# Fitting a helical minibinder to ribosomal protein L38

This site on eukaryotic 60S ribosomal protein L38 poses a mixed chemical problem. An exposed stretch containing valine, methionine and proline adjoins strands rich in lysine, so a binder faces both nonpolar surface and positive charge. All structures and binding outcomes here are computed predictions, not assay results.

Target sequence: MNSDPDLYLLKRRPNNCDSSPVATRKTQVTMPKQIHEIKDFLLTARRKDARSVKIKRSRDVVKFKVRCSKYLYTLCVFDPEKADKLKQSLPPGLSVQDL

Starting binder, 68 residues: SEEEMERLFERFVEKVKKELRKVKSRKKMKRILKRRYKEFALENGFDFDDDMEEDLDEMLEEILRLRQ

The predicted pose of the binder on its target:
Amino acid sequence: MNSDPDLYLLKRRPNNCDSSPVATRKTQVTMPKQIHEIKDFLLTARRKDARSVKIKRSRDVVKFKVRCSKYLYTLCVFDPEKADKLKQSLPPGLSVQDL
Amino acid sequence: SEEEMERLFERFVEKVKKELRKVKSRKKMKRILKRRYKEFALENGFDFDDDMEEDLDEMLEEILRLRQ
């Protein structure tokens, strides 16, 4: 059996995929997205791709931001008691940063 | 139209990525990104907040990974 070096070059075929339109280059930038209900935010925070939650408090609103692989989801909570309850309901495996 | 919003965001990202190609100052890059994101958010009904500076820092890092 002939182990031909030309076989290596032929198999190396000019990589027609080097400028591939594969979505891997499409967008890897996390898109901001708004959530309007607390229960939807909790479901989102329980997703396996949820990485961290930031809580930003101001005078009139508490904003919860969960960073996932594709989206940065934001929920606005105007009732401080509901915001505290929501914080306590967050999955324990998430990194939570309360600002 | 979730797909439509994703396409619009993708166009926004590409536009900013192109604008940042010749910009060397991180401060100016962020100023450009903030301006373009504000325009994008207003046009598409996205909310933005006073504390978006931190989120924009992360978005800038993500965009820079795509080009530089």

Initially, the binder's Met5, Phe9, Tyr37, Phe46 and Met59 gather around target residues Val29 to Pro32, while acids on helix 3 pair with target lysines and Arg67. Each variant is built on the baseline, the best design so far, and compared with it. Residues belong to the binder unless marked as the target's.

## Glutamate 14 to aspartate, glutamate 58 to phenylalanine, glutamate 62 to lysine

These replacements are predicted to be highly detrimental to binding. Glu14 has no steady contact, but Glu58 and Glu62 on helix 3 both pair with target Arg67. Removing both acids and adding a positive charge may repel that arginine, though no reliable pose emerges to test this.

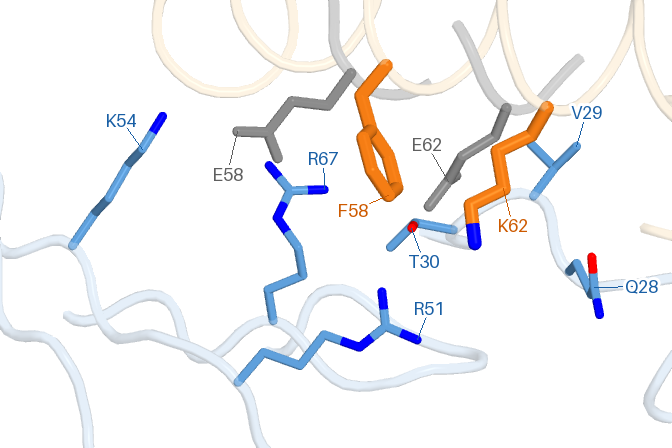
Glutamate 62 to lysine and glutamate 58 to phenylalanine near target Thr30, Lys54 and Arg67, with old side chains gray, new ones orange and target residues blue. In every panel, a dashed line is a polar contact in that particular model; some don't hold up in repeat predictions, and the text doesn't count them.

## Glutamate 54 to phenylalanine, glutamate 58 to aspartate

The predicted outcome is a decline in binding. Asp58 preserves its salt bridges, whereas Phe54 trades bridges to target Lys54 and Lys56 for packing against target Lys56 and Leu99, probably a poor exchange on a basic surface.

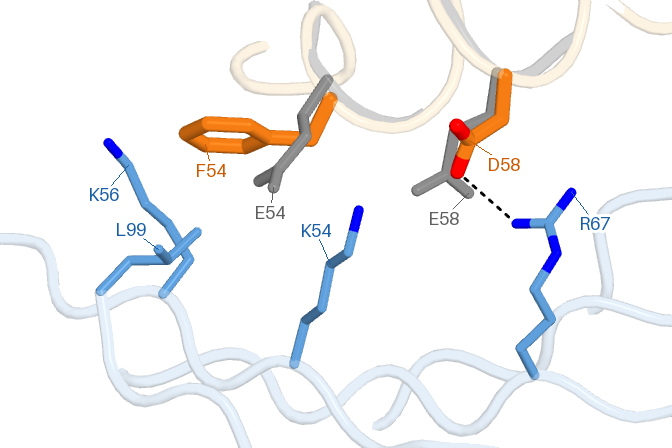
Glutamate 54 to phenylalanine and glutamate 58 to aspartate near target Lys54, Lys56, Arg67 and Leu99.

## Glutamate 6 to tyrosine, lysine 18 to arginine, glutamate 62 to alanine

This variant is predicted to bind better and becomes the baseline. On helix 1, Tyr6 gives up a salt bridge to target Lys70 but lies against target Met31, Lys70 and Tyr71 and hydrogen-bonds to the target's Val29 backbone. A ring with a polar tip plausibly suits this mixed surface.

Ala62 loses its links to target Thr30 and Arg67, retaining only target Val29, and Arg18 makes no steady contact. The pose shifts, and Glu2 switches from target Lys33 to Arg47. No single replacement can be credited.

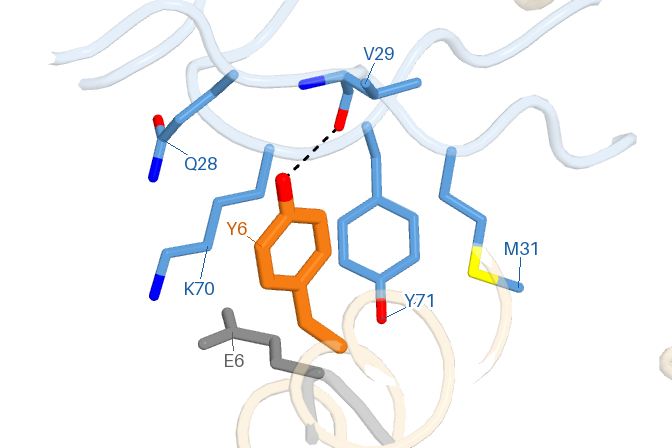
Glutamate 6 to tyrosine near target Val29, Met31, Lys70 and Tyr71.

## Glutamate 10 to methionine, lysine 22 to arginine

For predicted binding, this helix 1 pair is harmful. Position 10 grazes target Gln28 before and Val29 after, while position 22 stays out of contact. Tyr6 loses its packing with target Met31, suggesting an indirect cost.

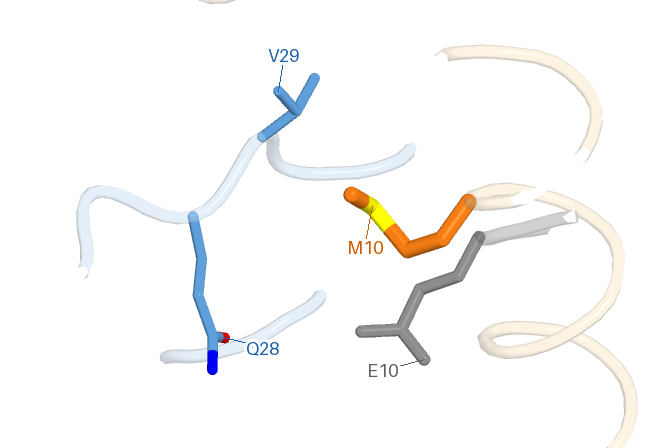
Glutamate 10 to methionine near target Gln28 and Val29.

## Isoleucine 32 to leucine, glutamate 54 to aspartate, leucine 66 to alanine

Together, these are predicted to be detrimental to binding. Position 32 lies outside the interface, and Asp54 keeps the bridge to target Lys56 while adding target Lys65. Ala66 largely loses leucine's contact with target Thr27, which may contribute.

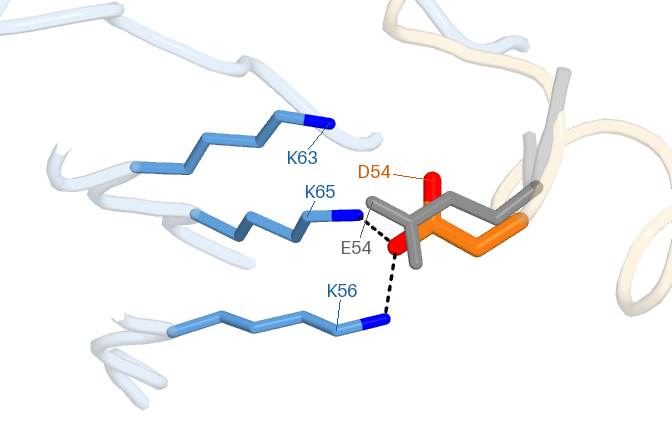
Glutamate 54 to aspartate near target Lys56, Lys63 and Lys65.

## Aspartate 47 to glutamate, glutamate 54 to aspartate

The computed result is a decline in binding. Asp54 still pairs with target Lys56, but loop residue 47 loses its hydrogen bond to target His36, and Tyr6 leaves target Met31. Charge is conserved, so side-chain length appears to matter.

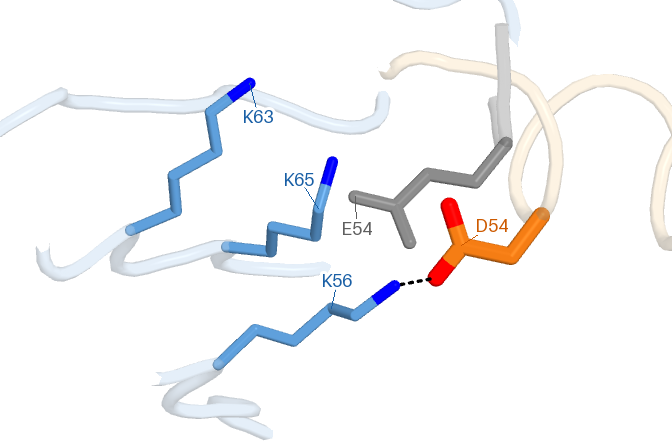
Glutamate 54 to aspartate beside target Lys56, Lys63 and Lys65.

## Aspartate 51 to glutamine, glutamate 58 to leucine

This variant binds better in the prediction, and both helix 3 replacements join the baseline. Gln51 exchanges a salt bridge to target Lys63 for a hydrogen bond, keeps the backbone bond and reaches target Cys76. Leu58 surrenders the bridge to target Arg67 and only brushes target Leu72.

Nearby, Met52 gains packing against target Lys33 and Thr74, and Glu54 against target Lys65. Closer seating of the helix may outweigh the lost charge pairs.

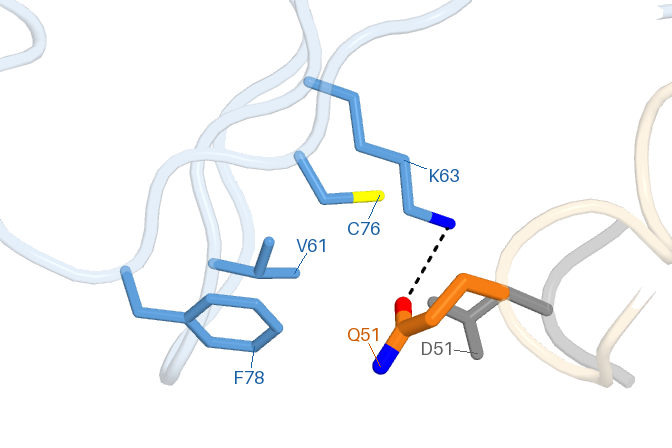
Aspartate 51 to glutamine near target Val61, Lys63, Cys76 and Phe78.

## Tyrosine 6 to valine, phenylalanine 46 to valine

For modelled binding, these replacements are very harmful. Val6 scarcely reaches target Met31 and Tyr71, and loop residue 46 loses target Met31 and Lys33. The pose shifts, separating Glu2 from target Arg47. Valine seems too small to stand in for these rings.

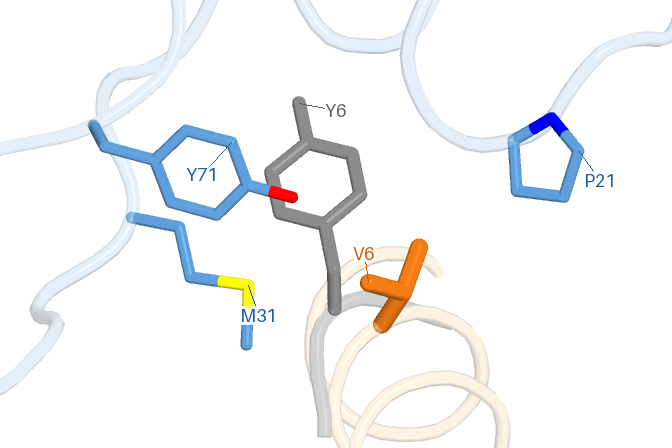
Tyrosine 6 to valine near target Met31 and Tyr71.

## Glutamate 10 to methionine, glutamate 54 to aspartate, leucine 58 to glutamate

This combination is predicted to be roughly neutral for binding and is not retained. Met10 grazes target Val29, Asp54 keeps the bridges to target Lys56, Lys63 and Lys65 without glutamate's packing, and Glu58 recovers target Arg67. Gains and losses may cancel.

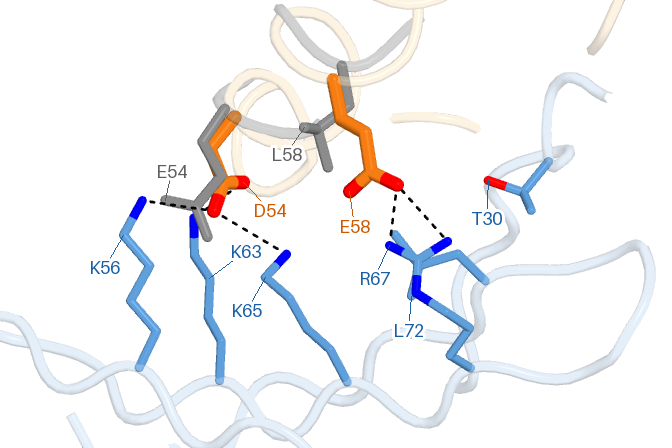
Glutamate 54 to aspartate and leucine 58 to glutamate near target Lys56, Lys63, Lys65 and Arg67.

## Methionine 5 to histidine, phenylalanine 48 to glutamate, methionine 59 to isoleucine

The outcome is a steep decline in predicted binding. His5 loses close packing with target Met31, and Glu48 abandons target Pro32, although Ile59 keeps that proline and adds target Val29. Polar side chains probably cover this nonpolar stretch poorly.

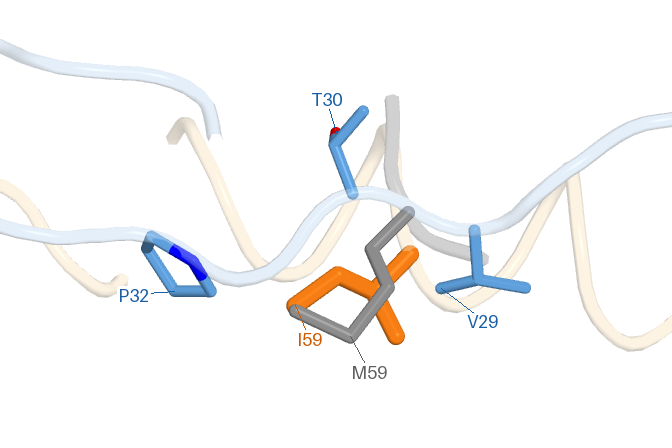
Methionine 59 to isoleucine near target Val29, Thr30 and Pro32.

## Methionine 5 to valine, glutamine 51 to aspartate, leucine 66 to serine

Next to the baseline, this variant is expected to bind far worse. Val5 still meets target Met31, but Ser66 hardly reaches target Thr27. Asp51 forms a salt bridge to target Lys63 in place of glutamine's hydrogen bonds and packing. The added charge apparently cannot offset the combined losses.

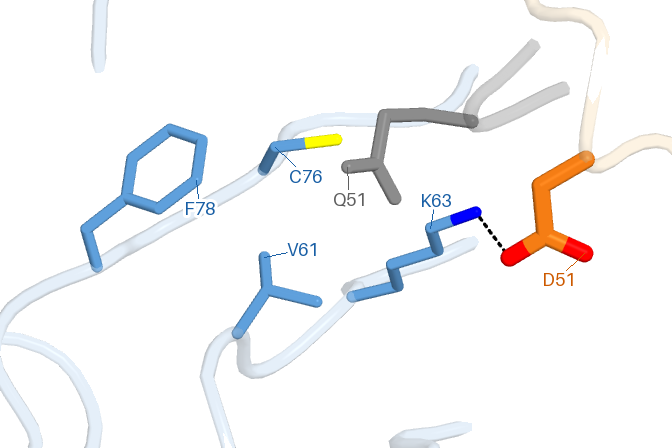
Glutamine 51 to aspartate near target Lys63 and Cys76.

## Glutamate 2 to histidine, glutamate 54 to alanine

For predicted binding, this pair is very harmful. In the baseline, Glu2 engages target Arg47, Tyr71 and Tyr73, and Glu54 the target's lysine cluster. The variant cannot be placed reliably, perhaps because both helices lose a charged anchor.

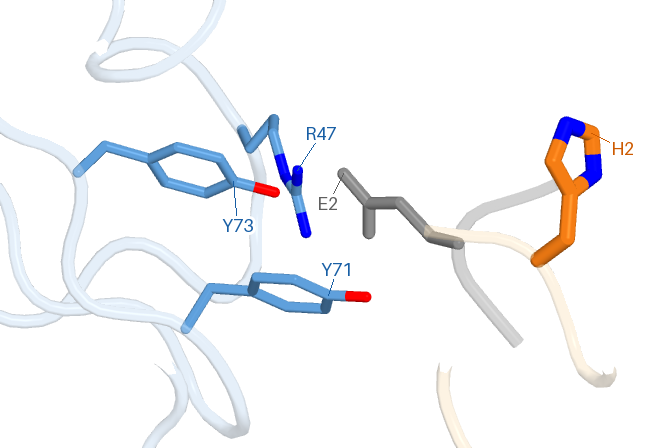
Glutamate 2 to histidine, overlaid on the baseline pose near target Arg47, Tyr71 and Tyr73.

## Tyrosine 6 to glutamine, phenylalanine 46 to valine

These replacements are predicted to be strongly detrimental to binding. Gln6 retains target Lys70 and Tyr71 but loses target Val29 and Met31. Val46 keeps only target Met31, and Glu2 again parts from target Arg47. Aromatic bulk seems valuable, though the two rings' contributions cannot be separated.

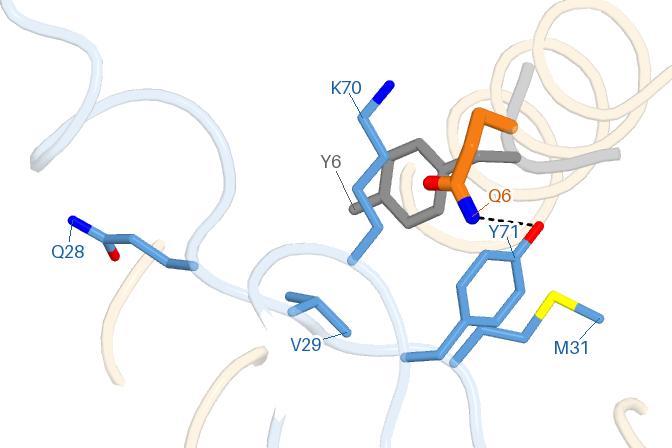
Tyrosine 6 to glutamine near target Val29, Met31, Lys70 and Tyr71.

## Phenylalanine 9 to valine, phenylalanine 48 to tryptophan, aspartate 49 to threonine

The result is a large decline in computed binding, with no dependable pose. Beforehand, Phe9 spans target Val29 to Met31, Phe48 rests on target Pro32, and Asp49 skims target Gln34. Valine may leave a gap, or tryptophan may crowd the loop.

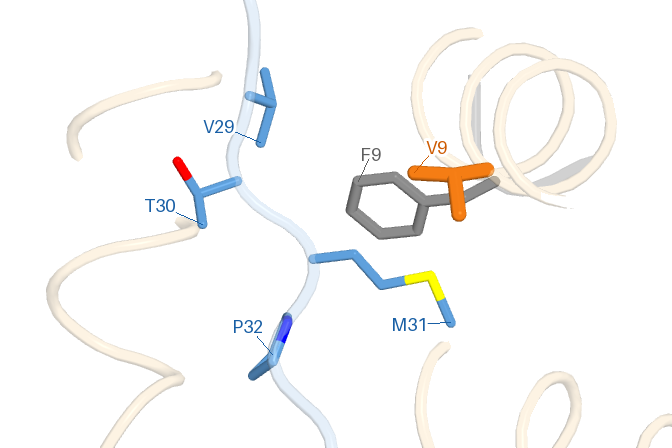
Phenylalanine 9 to valine, overlaid on the baseline pose near target Val29 to Pro32.

## Glutamate 10 to methionine, isoleucine 32 to leucine

This variant is predicted to bind about as well as the baseline, which stands. Neither original residue contacts the target steadily. Met10 merely brushes target Val29 and Leu32 on helix 2 stays clear, consistent with peripheral roles.

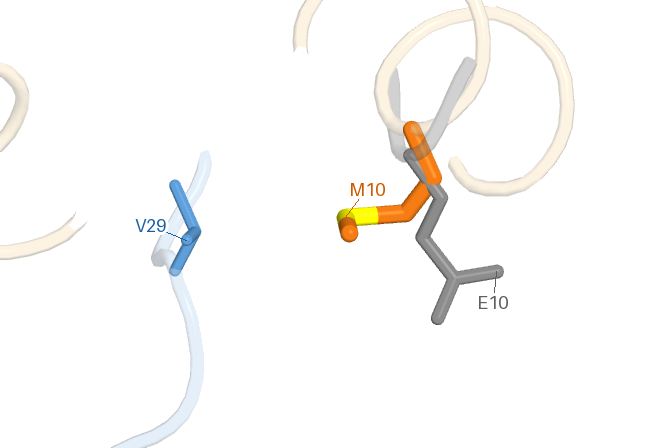
Glutamate 10 to methionine near target Val29.

## Methionine 5 to valine, glutamine 51 to aspartate, arginine 65 to leucine

For modelled binding, this set is very harmful. Val5 keeps target Met31, and Leu65 settles against target Thr27, which arginine only grazes. However, Asp51 nearly loses target Lys63, while Phe46 and Met52 leave target Lys33. Both variants combining Val5 with Asp51 fare poorly, implicating one or both.

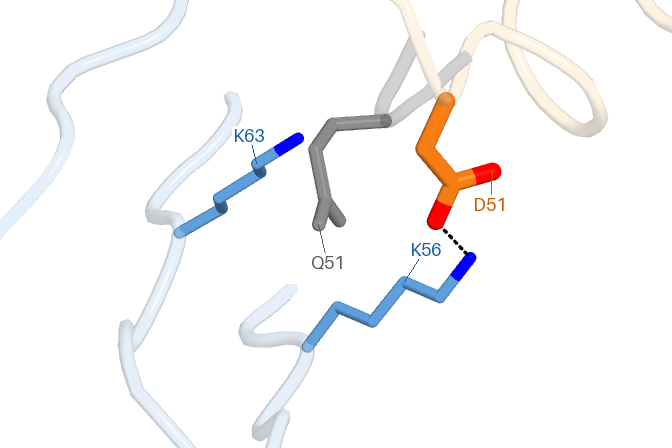
Glutamine 51 to aspartate near target Lys56 and Lys63.

## Glutamate 2 to valine, methionine 5 to valine, phenylalanine 9 to leucine

These helix 1 replacements are predicted to be severely detrimental to binding. They remove the acid facing target Arg47 and shrink the side chains over target Met31. That may loosen the helix's hold, but the new pose is too uncertain to interpret.

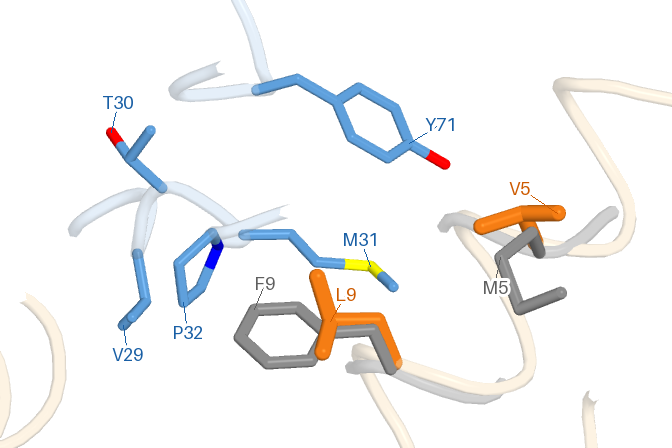
Phenylalanine 9 to leucine and methionine 5 to valine, overlaid on the baseline pose near target Val29, Met31 and Tyr71.

## Tyrosine 6 to tryptophan, phenylalanine 9 to aspartate, aspartate 55 to leucine

Predicted binding declines sharply, and no trustworthy pose results. Trp6 lacks tyrosine's hydroxyl, Asp9 puts charge where a ring covers target Val29 to Met31, and Leu55 cannot maintain the salt bridge to target Lys65. Any of these could contribute.

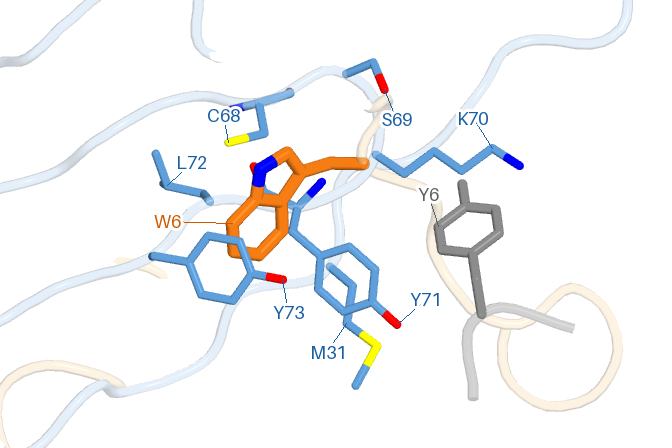
Tyrosine 6 to tryptophan, overlaid on the baseline pose near target Met31, Lys70 and Tyr71.

## The resulting design and the target's preferences

The best design is the variant that introduces Gln51 and Leu58, carrying forward Tyr6, Arg18 and Ala62. It is predicted to bind far better than the starting binder, with a confidently modelled interface.

Final sequence: SEEEMYRLFERFVEKVKRELRKVKSRKKMKRILKRRYKEFALENGFDFDDQMEEDLDLMLEAILRLRQ

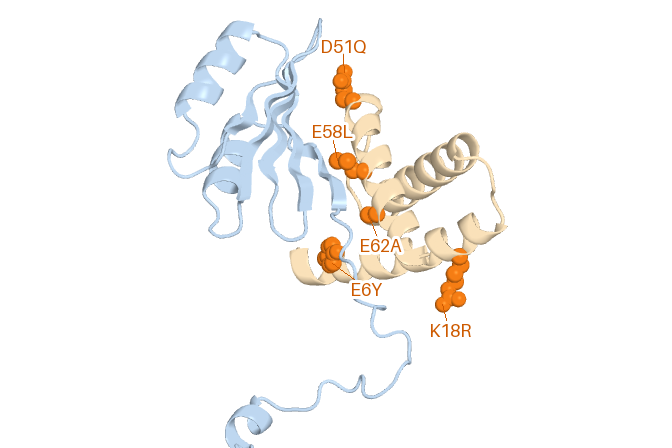
The final complex, with the target pale blue, the binder pale orange and side chains that differ from the start as orange spheres.

The predictions favor a nonpolar cover over target Val29 to Pro32: methionine at position 5, aromatic rings at 9, 46 and 48, and at 6 a tyrosine that both packs and hydrogen-bonds. Around this center they favor acids, with Glu2 facing target Arg47, Asp47 facing target His36, and Glu54 and Asp55 facing the target's lysines. Not every positive charge appears to need an acid, since the best design has neutral glutamine at 51 and uncharged residues at 58 and 62.

Because replacements come in groups, these preferences remain inferences. The predictions argue against shrinking or charging the nonpolar cover, stripping the acids from positions 2 and 54, and pairing valine at 5 with aspartate at 51.